Target, a bacterial spermidine N(1)-acetyltransferase: MEIDLVHRRAEFQIIVAPDQQGKGIATRATRLALDYGFKVLNLHKIFLHVDKENAKAIHVYTKLGFQPEGELVDEFFANGQYRSVLRMYMLQKSYLNKA

Starting antibody Fv: VH: EVQLVESGGGLVQPGGSLRLSCAASGFTISNNIMNWVRQAPGKGLEWVGEIIPKSIGSTTHYAESVKGRFTISRDDSKNSLYLQMNSLKTEDTAVYYCARQKGVFVYDPDDGDASEPWGQGTTVTVSS VL: DIVMTQTPLSLSVTPGQPASISCKSSQSGFGGLLDFFLNWVLQKPGQSPQRLIYEVSNRDSGVPDRFSGSGSGTDFTLKISRVEAEDVGVYYCMQAVDGYTFGQGTKLEIK

A model of the two together, with the target as the first chain:
Amino acid sequence: MEIDLVHRRAEFQIIVAPDQQGKGIATRATRLALDYGFKVLNLHKIFLHVDKENAKAIHVYTKLGFQPEGELVDEFFANGQYRSVLRMYMLQKSYLNKA
Amino acid sequence: EVQLVESGGGLVQPGGSLRLSCAASGFTISNNIMNWVRQAPGKGLEWVGEIIPKSIGSTTHYAESVKGRFTISRDDSKNSLYLQMNSLKTEDTAVYYCARQKGVFVYDPDDGDASEPWGQGTTVTVSS
Amino acid sequence: DIVMTQTPLSLSVTPGQPASISCKSSQSGFGGLLDFFLNWVLQKPGQSPQRLIYEVSNRDSGVPDRFSGSGSGTDFTLKISRVEAEDVGVYYCMQAVDGYTFGQGTKLEIK
Repeated sequence: MEIDLVHRRAEFQIIVAPDQQGKGIATRATRLALDYGFKVLNLHKIFLHVDKENAKAIHVYTKLGFQPEGELVDEFFANGQYRSVLRMYMLQKSYLNKA
Repeated sequence: EVQLVESGGGLVQPGGSLRLSCAASGFTISNNIMNWVRQAPGKGLEWVGEIIPKSIGSTTHYAESVKGRFTISRDDSKNSLYLQMNSLKTEDTAVYYCARQKGVFVYDPDDGDASEPWGQGTTVTVSS
Repeated sequence: DIVMTQTPLSLSVTPGQPASISCKSSQSGFGGLLDFFLNWVLQKPGQSPQRLIYEVSNRDSGVPDRFSGSGSGTDFTLKISRVEAEDVGVYYCMQAVDGYTFGQGTKLEIK
């Protein structure tokens, strides 16, 4: 998690890959990171970046409550082509309203 | 309060078509993941498909058993969800429910309560 | 595809006695996040399905505290500490990570 305390926002990094251990570690890490960011660090916003073509990851982030805020066009080069990135966000108020 | 009301069920012959409706009230349907689920007589629950929020592109996903035959759509001006069912088979005989799915970590009190109710269902019978 | 397996498929319980239902997933979900999306649904006779438990262990509004959910990863359990006549129906575990996938259902009856 990369943190900007001046603007009270941070980038969340979650590994979206098949879980081969089946022990709920990613679930606990995700909950702890969001709780720490929103409740302890008092962040206003947590955001993430995801490959625009990674429909499954975008699906999961949507179901967690992240919303799109923009596209970073041709952000990185991979497999012989430039790839765009979707930026998604969650605001503190929405998170704390649930809790 | 959040409510979902399914309609449009009926008796249809194999190979026929039918369109189901789900009227939503108390929340904005386009801000939510919406699902169709069915239950054949005397059987368990089976997922049919979903449509994701408009802000993410309104993409749809389907169970393998209905791909190519069923289409999910939404009319945001009527706050309604639809299931277009084509090439119906006797196996499609079921009660059809629509269901709202909210984000895990968020709640917006201005877009309905936090509930995820199911509708009362509408019955589709496919027989000769 | 995620497969949800419930055991037992049928329970007959004397009123006041406990009941326990197991649900096993073929995988822990997308990136190990199944715990956020594991729900229990109850369908009482003649009624629509209604969510009972969400995120493994959280009771929905109006659900009695004799219902409790537990587990993580791929193994989940629903317990009823003291079964009452109104608890009859079919209990489904479900995952909501990638579409919905339901277990086969567990029919609870009063003995």

The site centered on the target helix carrying His59, Thr62, Lys63 and Leu64, and continued through Pro68. It also took in a helix spanning Ala26 to Leu34 and the stretch from Met88 to Lys98. Binder residues carry the prefix H: (heavy chain) or L: (light chain) and are numbered sequentially along each chain; target residues have no prefix. All structures and outcomes here are a model's predictions, plausible but untested by experiment.

In the starting design, the first parent, CDR-H3 made backbone hydrogen bonds to Lys63, Leu64 and Ser94 and placed H:Phe105 among Thr30, Leu34, Leu64, Met90 and Tyr95. CDR-H2 met His59, Thr62, Lys63 and Pro68, while CDR-L1 lay across Thr27 and Leu64.

The variant L:G32W/L:L33V came out level with the parent in the prediction. L:Trp32 kept the glycine's backbone hydrogen bond to Thr27 and added packing against Ile14, Ala26 and Thr27, while L:Val33 touched Val60 where the leucine had touched Ala26. The extra nonpolar contact brought no net gain, and the parent was retained.

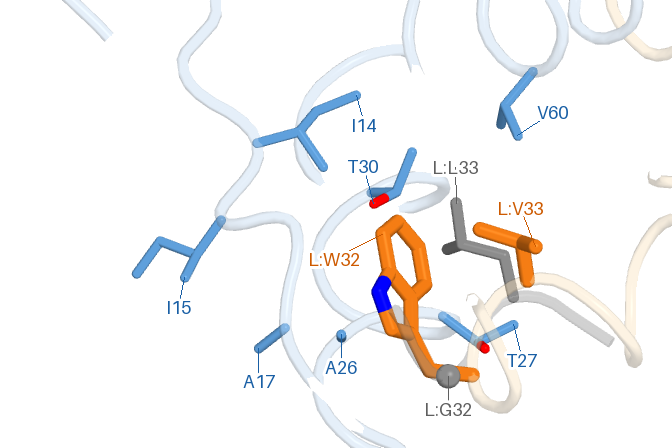
L:G32W/L:L33V near Ile14, Ala26, Thr27 and Val60, with old side chains in gray, new ones in orange and target residues in blue. Dashes in these pictures mark polar contacts in a single prediction; the text counts only contacts that most of the models share.

H:I52Q/H:F105Q was computed to be strongly unfavorable. The variant could not be placed reliably on the target, so its contacts were unknown. Both edits made a hydrophobic side chain polar, one beside His59 and the other in the pocket around Leu34 and Leu64. Losing the pocket's aromatic ring was a plausible cause, although neither edit was tested alone.

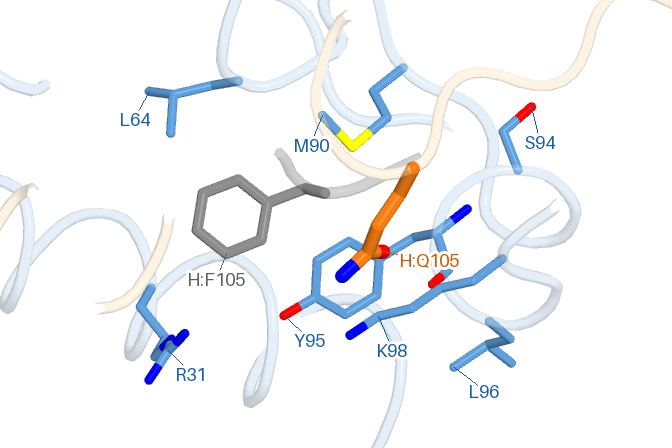
H:F105Q with target residues Arg31, Leu64, Met90 and Tyr95.

H:F105Y/L:G32P was predicted to be harmless, but was not adopted. The tyrosine kept the backbone bond to Leu64 and the packing with Leu34, Met90 and Tyr95, trading side-chain contact with Thr30 and Leu64 for Lys98. The proline rested against Thr27 without the glycine's hydrogen bond. The salt bridge from H:Glu50 to Lys63 also disappeared, at no evident net cost.

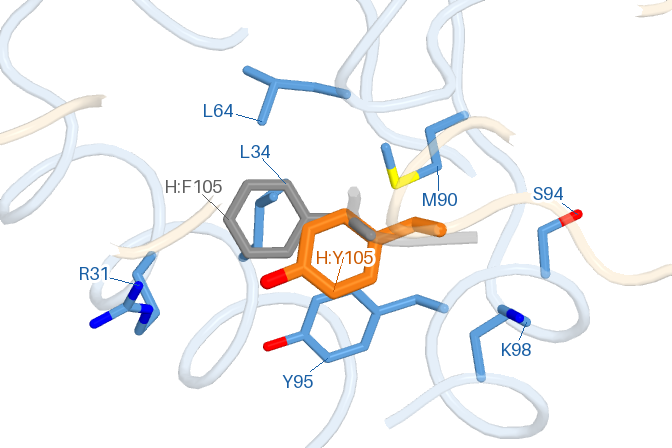
H:F105Y among Leu34, Leu64, Met90, Tyr95 and Lys98 of the target.

H:Y107S was about equal to the parent by the score, and the parent stood. Like the tyrosine, the serine bonded to the Ser94 backbone and touched Asn97 and Lys98. It added hydrogen bonds to Asn97, while L:Glu55 lost its salt bridge to Lys98. A large ring appeared dispensable against these polar residues.

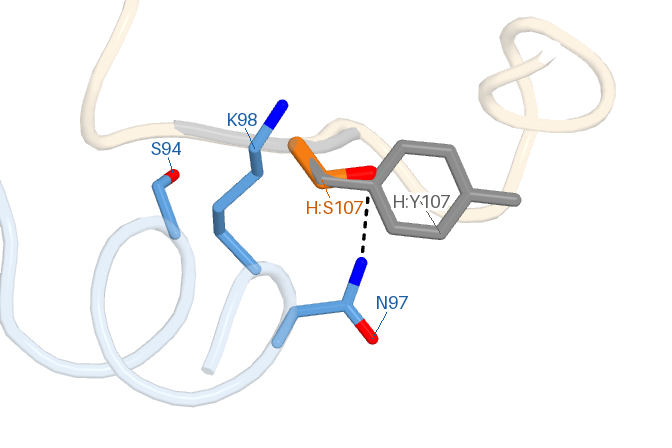
H:Y107S beside target residues Ser94, Asn97 and Lys98.

H:I56N came out ahead in the prediction and became the parent. The isoleucine had leaned on Thr62 and Pro68. The asparagine gave up Pro68 but hydrogen-bonded to Thr62 and the Phe66 backbone, and neighboring H:Ser55 gained a bond to Gln67. An amide of similar size probably satisfied polar groups that a hydrocarbon could only cover, outweighing contacts lost elsewhere, including that of L:Phe30 with Val16.

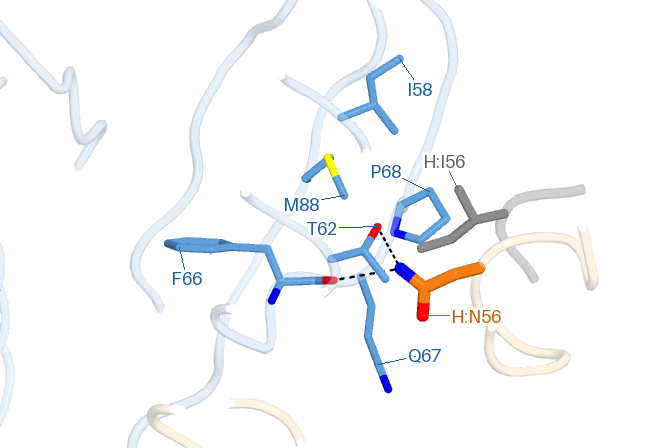
H:I56N with target residues Thr62, Phe66, Gln67 and Pro68.

Against this parent, H:N56T/H:Y107R was inferior by the score. The shorter threonine still touched Thr62 but made neither of the asparagine's hydrogen bonds. The arginine kept the Ser94 backbone bond but lost the bond to Asn97 and the contact with Lys98, whose positive charge may have repelled it. Either edit could have accounted for the decline.

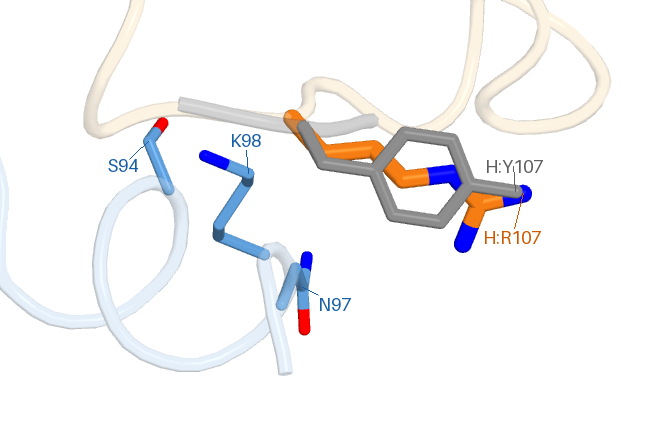
H:Y107R beside target residues Ser94, Asn97 and Lys98.

H:V104W/H:V106L fell far behind in the prediction, and no dependable complex emerged. In the parent these valines flanked H:Phe105, with H:Val104 against Leu64 and H:Val106 against Gly65, Met90 and Ser94. Larger side chains may have crowded a segment that had to lie close to the target to form its backbone hydrogen bonds.

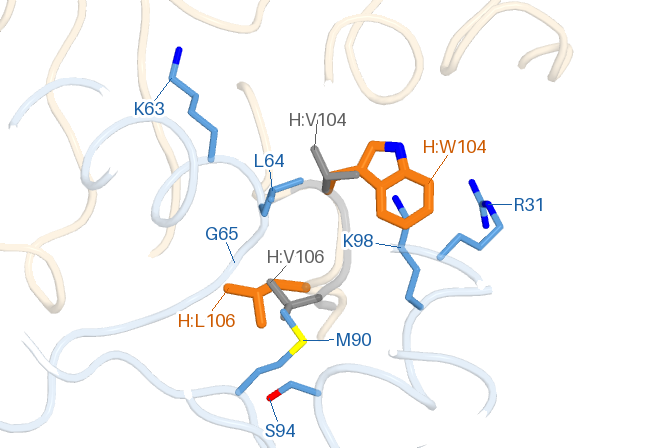
H:V104W/H:V106L with target residues Lys63, Leu64, Gly65, Met90 and Ser94.

H:F105Y/L:S28T was computed to be neutral and was not carried forward. The tyrosine again exchanged packing with Thr30 and Leu64 for Lys98, and this time H:Val106 lost its contacts with Gly65, Met90 and Ser94. L:Thr28, like the serine, only grazed the target loop at Gly22. The contacts did not explain why the lost packing mattered so little.

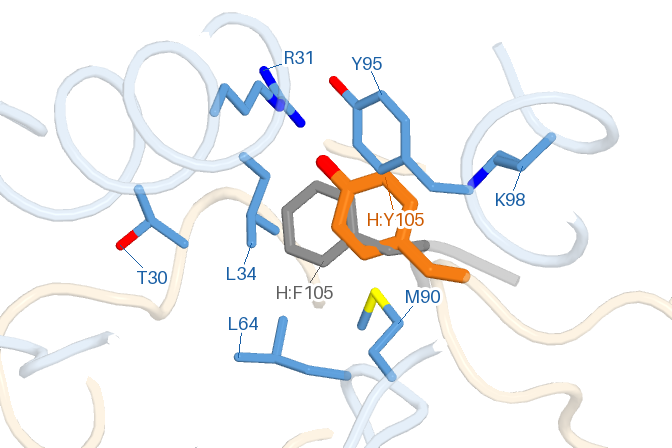
H:F105Y among Thr30, Leu34, Leu64, Met90 and Tyr95 of the target.

H:F105E/H:P109H was predicted to be harmful. The glutamate retained most of the pocket contacts and formed a salt bridge with Lys98, but that probably did not repay the cost of stripping water from a charge placed among Leu34, Leu64 and Met90. The histidine largely lost the proline's contact with Asn97, and nearby backbone bonds to Asn97 and Lys98 vanished, so the penalty may have been shared.

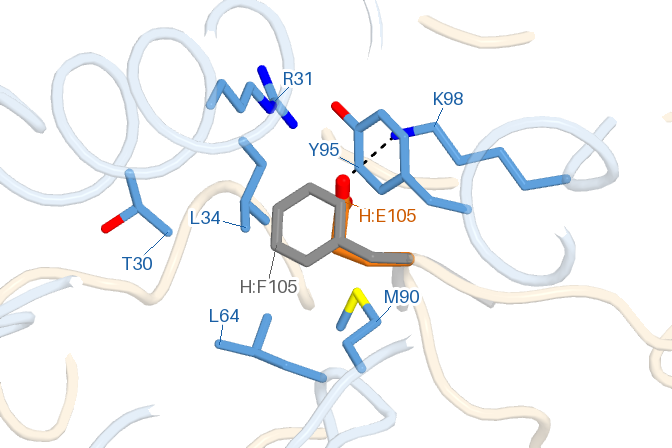
H:F105E with target residues Leu34, Leu64, Met90, Tyr95 and Lys98.

The single edit H:N56Y was computed to be unfavorable. The ring spread over Thr62, Phe66, Gln67, Pro68 and Met88, and a hydrogen bond to the Phe66 backbone remained. However, the bond to Thr62 was lost, as was that from H:Ser55 to Gln67. Well-placed polar groups seemed to count for more here than covered surface.

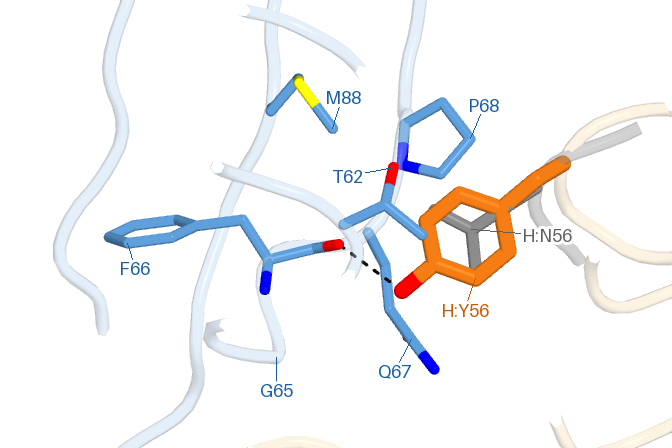
H:N56Y with target residues Thr62, Phe66, Gln67, Pro68 and Met88.

L:F37H/L:D98S was far inferior by the score, and its position on the target was uncertain. In the parent, L:Phe37 had covered Lys63 and Leu64, and L:Asp98 had hydrogen-bonded to His59. A smaller, more polar ring and a shorter, uncharged side chain could each have loosened the hold on the central helix; their effects were not separated.

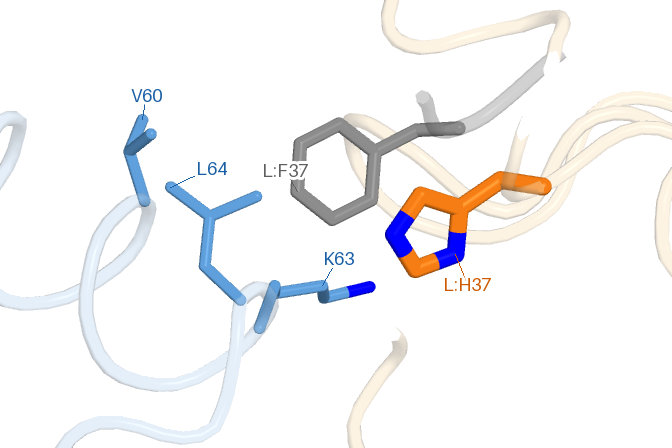
L:F37H beside target residues Val60, Lys63 and Leu64.

With H:G103N the prediction was essentially unchanged, and the parent was kept. The glycine had only brushed the target, whereas the asparagine settled against Leu64 and Gly65. Its amide found no hydrogen-bond partner on the target, however, and H:Tyr107 lost its backbone bond to Asn97 and H:Pro109 its packing there. Gains and losses may have canceled.

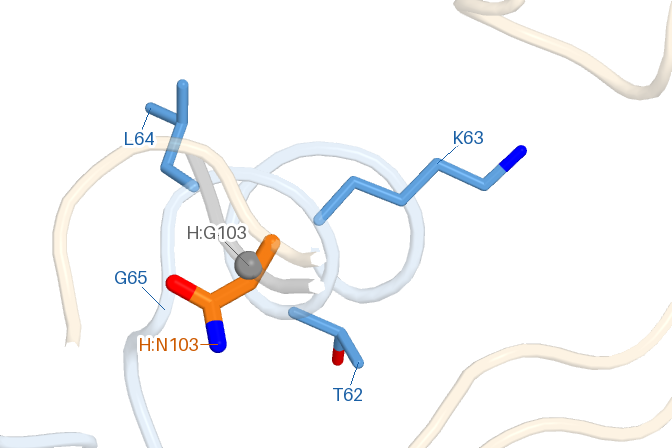
H:G103N with target residues Thr62, Lys63, Leu64 and Gly65.

H:E50Q/L:G99L was predicted to be very harmful and gave no trustworthy bound structure. The first edit removed the charge of a glutamate that had paired with Lys63 and hydrogen-bonded to His59. The second put a bulky side chain where a glycine had skimmed those same residues. Because H:F105Y/L:G32P had lost the salt bridge without a net penalty, crowding or disruption at His59 may also have contributed.

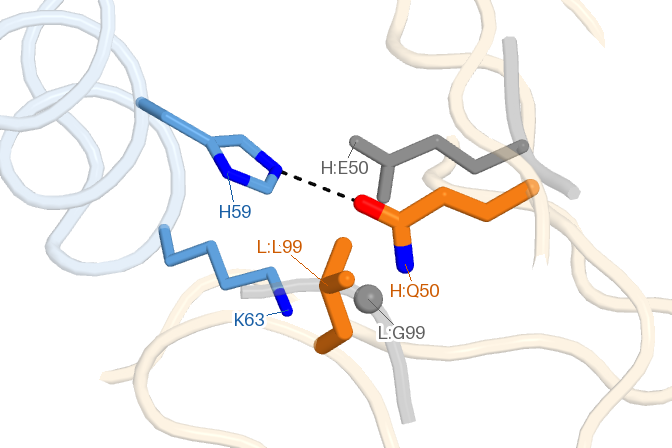
H:E50Q/L:G99L beside target residues His59 and Lys63.

H:A114D/L:A96S was superior by the score, and both edits entered the parent. H:Ala114 had made no lasting contact, whereas the aspartate reached Lys98 and formed a salt bridge. L:Ser96 made a backbone hydrogen bond to Lys63, while the bonds from H:Ser55 to Gln67 and H:Val104 to Lys98 were lost. L:Ala96 had made the same Lys63 bond in several earlier designs, which hinted at a role for the new charge pair, but neither edit was isolated.

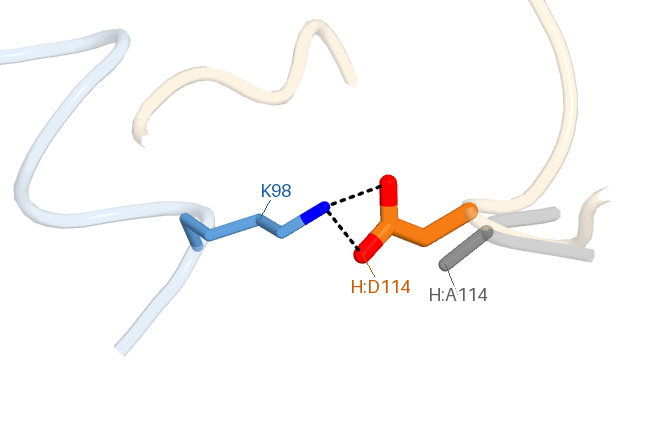
H:A114D beside target residue Lys98.

H:F105Y/L:G32Y came out even with the new parent in the prediction and was set aside. H:Tyr105 stayed against Leu34, Met90 and Tyr95, while H:Val106 again lost its packing; backbone bonds from H:Val104 and H:Val106 to Lys98 may have compensated. L:Tyr32 touched Ala26 and gave up the glycine's bond to Thr27.

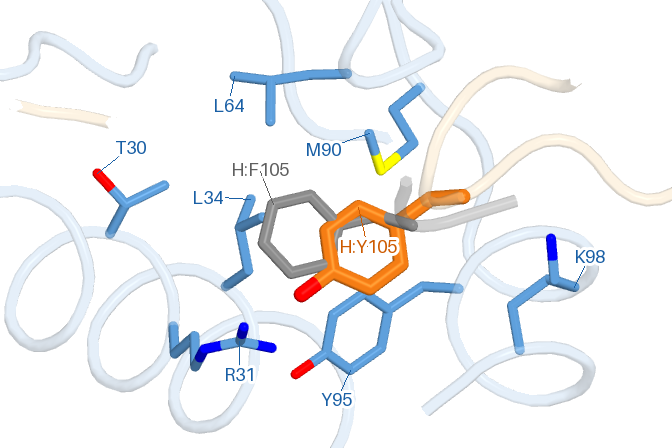
H:F105Y with target residues Leu34, Leu64, Met90, Tyr95 and Lys98.

H:G103Q/H:Y107S was computed to be favorable and was adopted. Where the glycine had made little contact, the glutamine lay along Lys63 and Gly65, hydrogen-bonded to the Thr62 backbone and bonded through its own backbone to Lys98. Its extra methylene probably supplied reach that asparagine had lacked. The serine kept the tyrosine's backbone bonds and added hydrogen bonds to the Asn97 side chain and the backbones of Asn97 and Lys98. H:Y107S alone had been neutral in an earlier parent, so the gain may have come from the glutamine or from the combination.

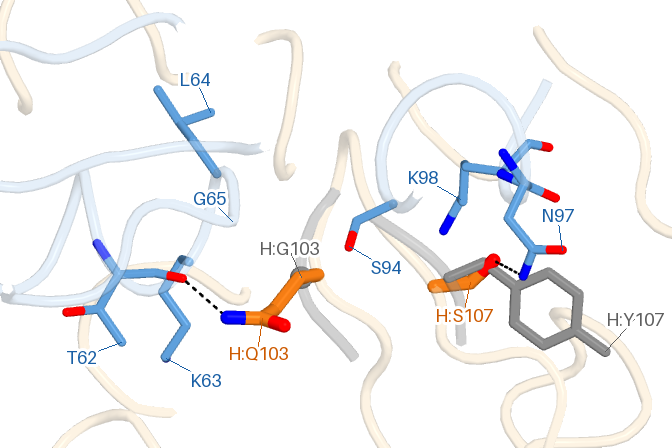
H:G103Q/H:Y107S with target residues Thr62, Lys63, Gly65, Ser94, Asn97 and Lys98.

The best design overall carried H:I56N/H:G103Q/H:Y107S/H:A114D/L:A96S and came out far ahead of the start in the prediction, with a confidently modeled interface.

Its sequence was: VH: EVQLVESGGGLVQPGGSLRLSCAASGFTISNNIMNWVRQAPGKGLEWVGEIIPKSNGSTTHYAESVKGRFTISRDDSKNSLYLQMNSLKTEDTAVYYCARQKQVFVSDPDDGDDSEPWGQGTTVTVSS VL: DIVMTQTPLSLSVTPGQPASISCKSSQSGFGGLLDFFLNWVLQKPGQSPQRLIYEVSNRDSGVPDRFSGSGSGTDFTLKISRVEAEDVGVYYCMQSVDGYTFGQGTKLEIK

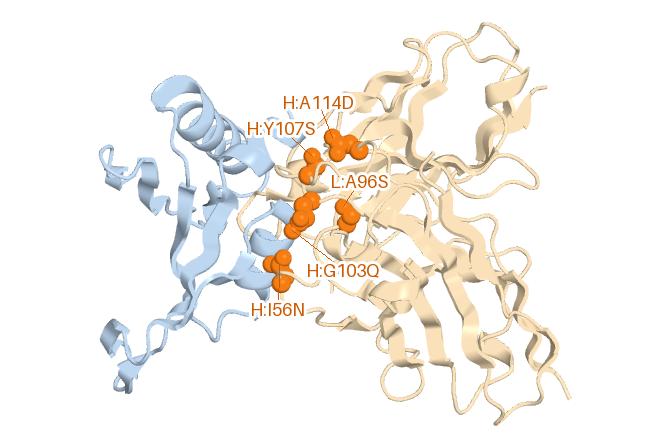
The whole final complex, with the target in pale blue, the binder in pale orange and the side chains that differ from the start as orange spheres.

Taken together, the predictions favored a hydrophobic core ringed by well-matched polar groups. The core was an aromatic residue at H:105, phenylalanine or tyrosine, in the pocket of Leu34, Leu64, Met90 and Tyr95. Compact valines flanked it at H:104 and H:106, and the loop's backbone bonded to Lys63, Leu64 and Ser94. H:Glu50, L:Phe37 and CDR-L3 held the central helix from His59 to Leu64.

Around that core, the predictions preferred asparagine at H:56 for Thr62 and the Phe66 backbone. As paired edits, they also favored glutamine at H:103 with serine at H:107, reaching Thr62 and Asn97, and aspartate at H:114 with serine at L:96, engaging Lys98 and Lys63. L:32 accepted very different residues without benefit.

The changes to avoid, mostly inferred from paired edits, were glutamine or glutamate at H:105, added bulk at H:104 and H:106, and disturbance of H:Glu50, L:Phe37, L:Asp98 and L:Gly99. At H:56, the predictions went against giving up the hydrogen bond to Thr62, even in exchange for broader packing.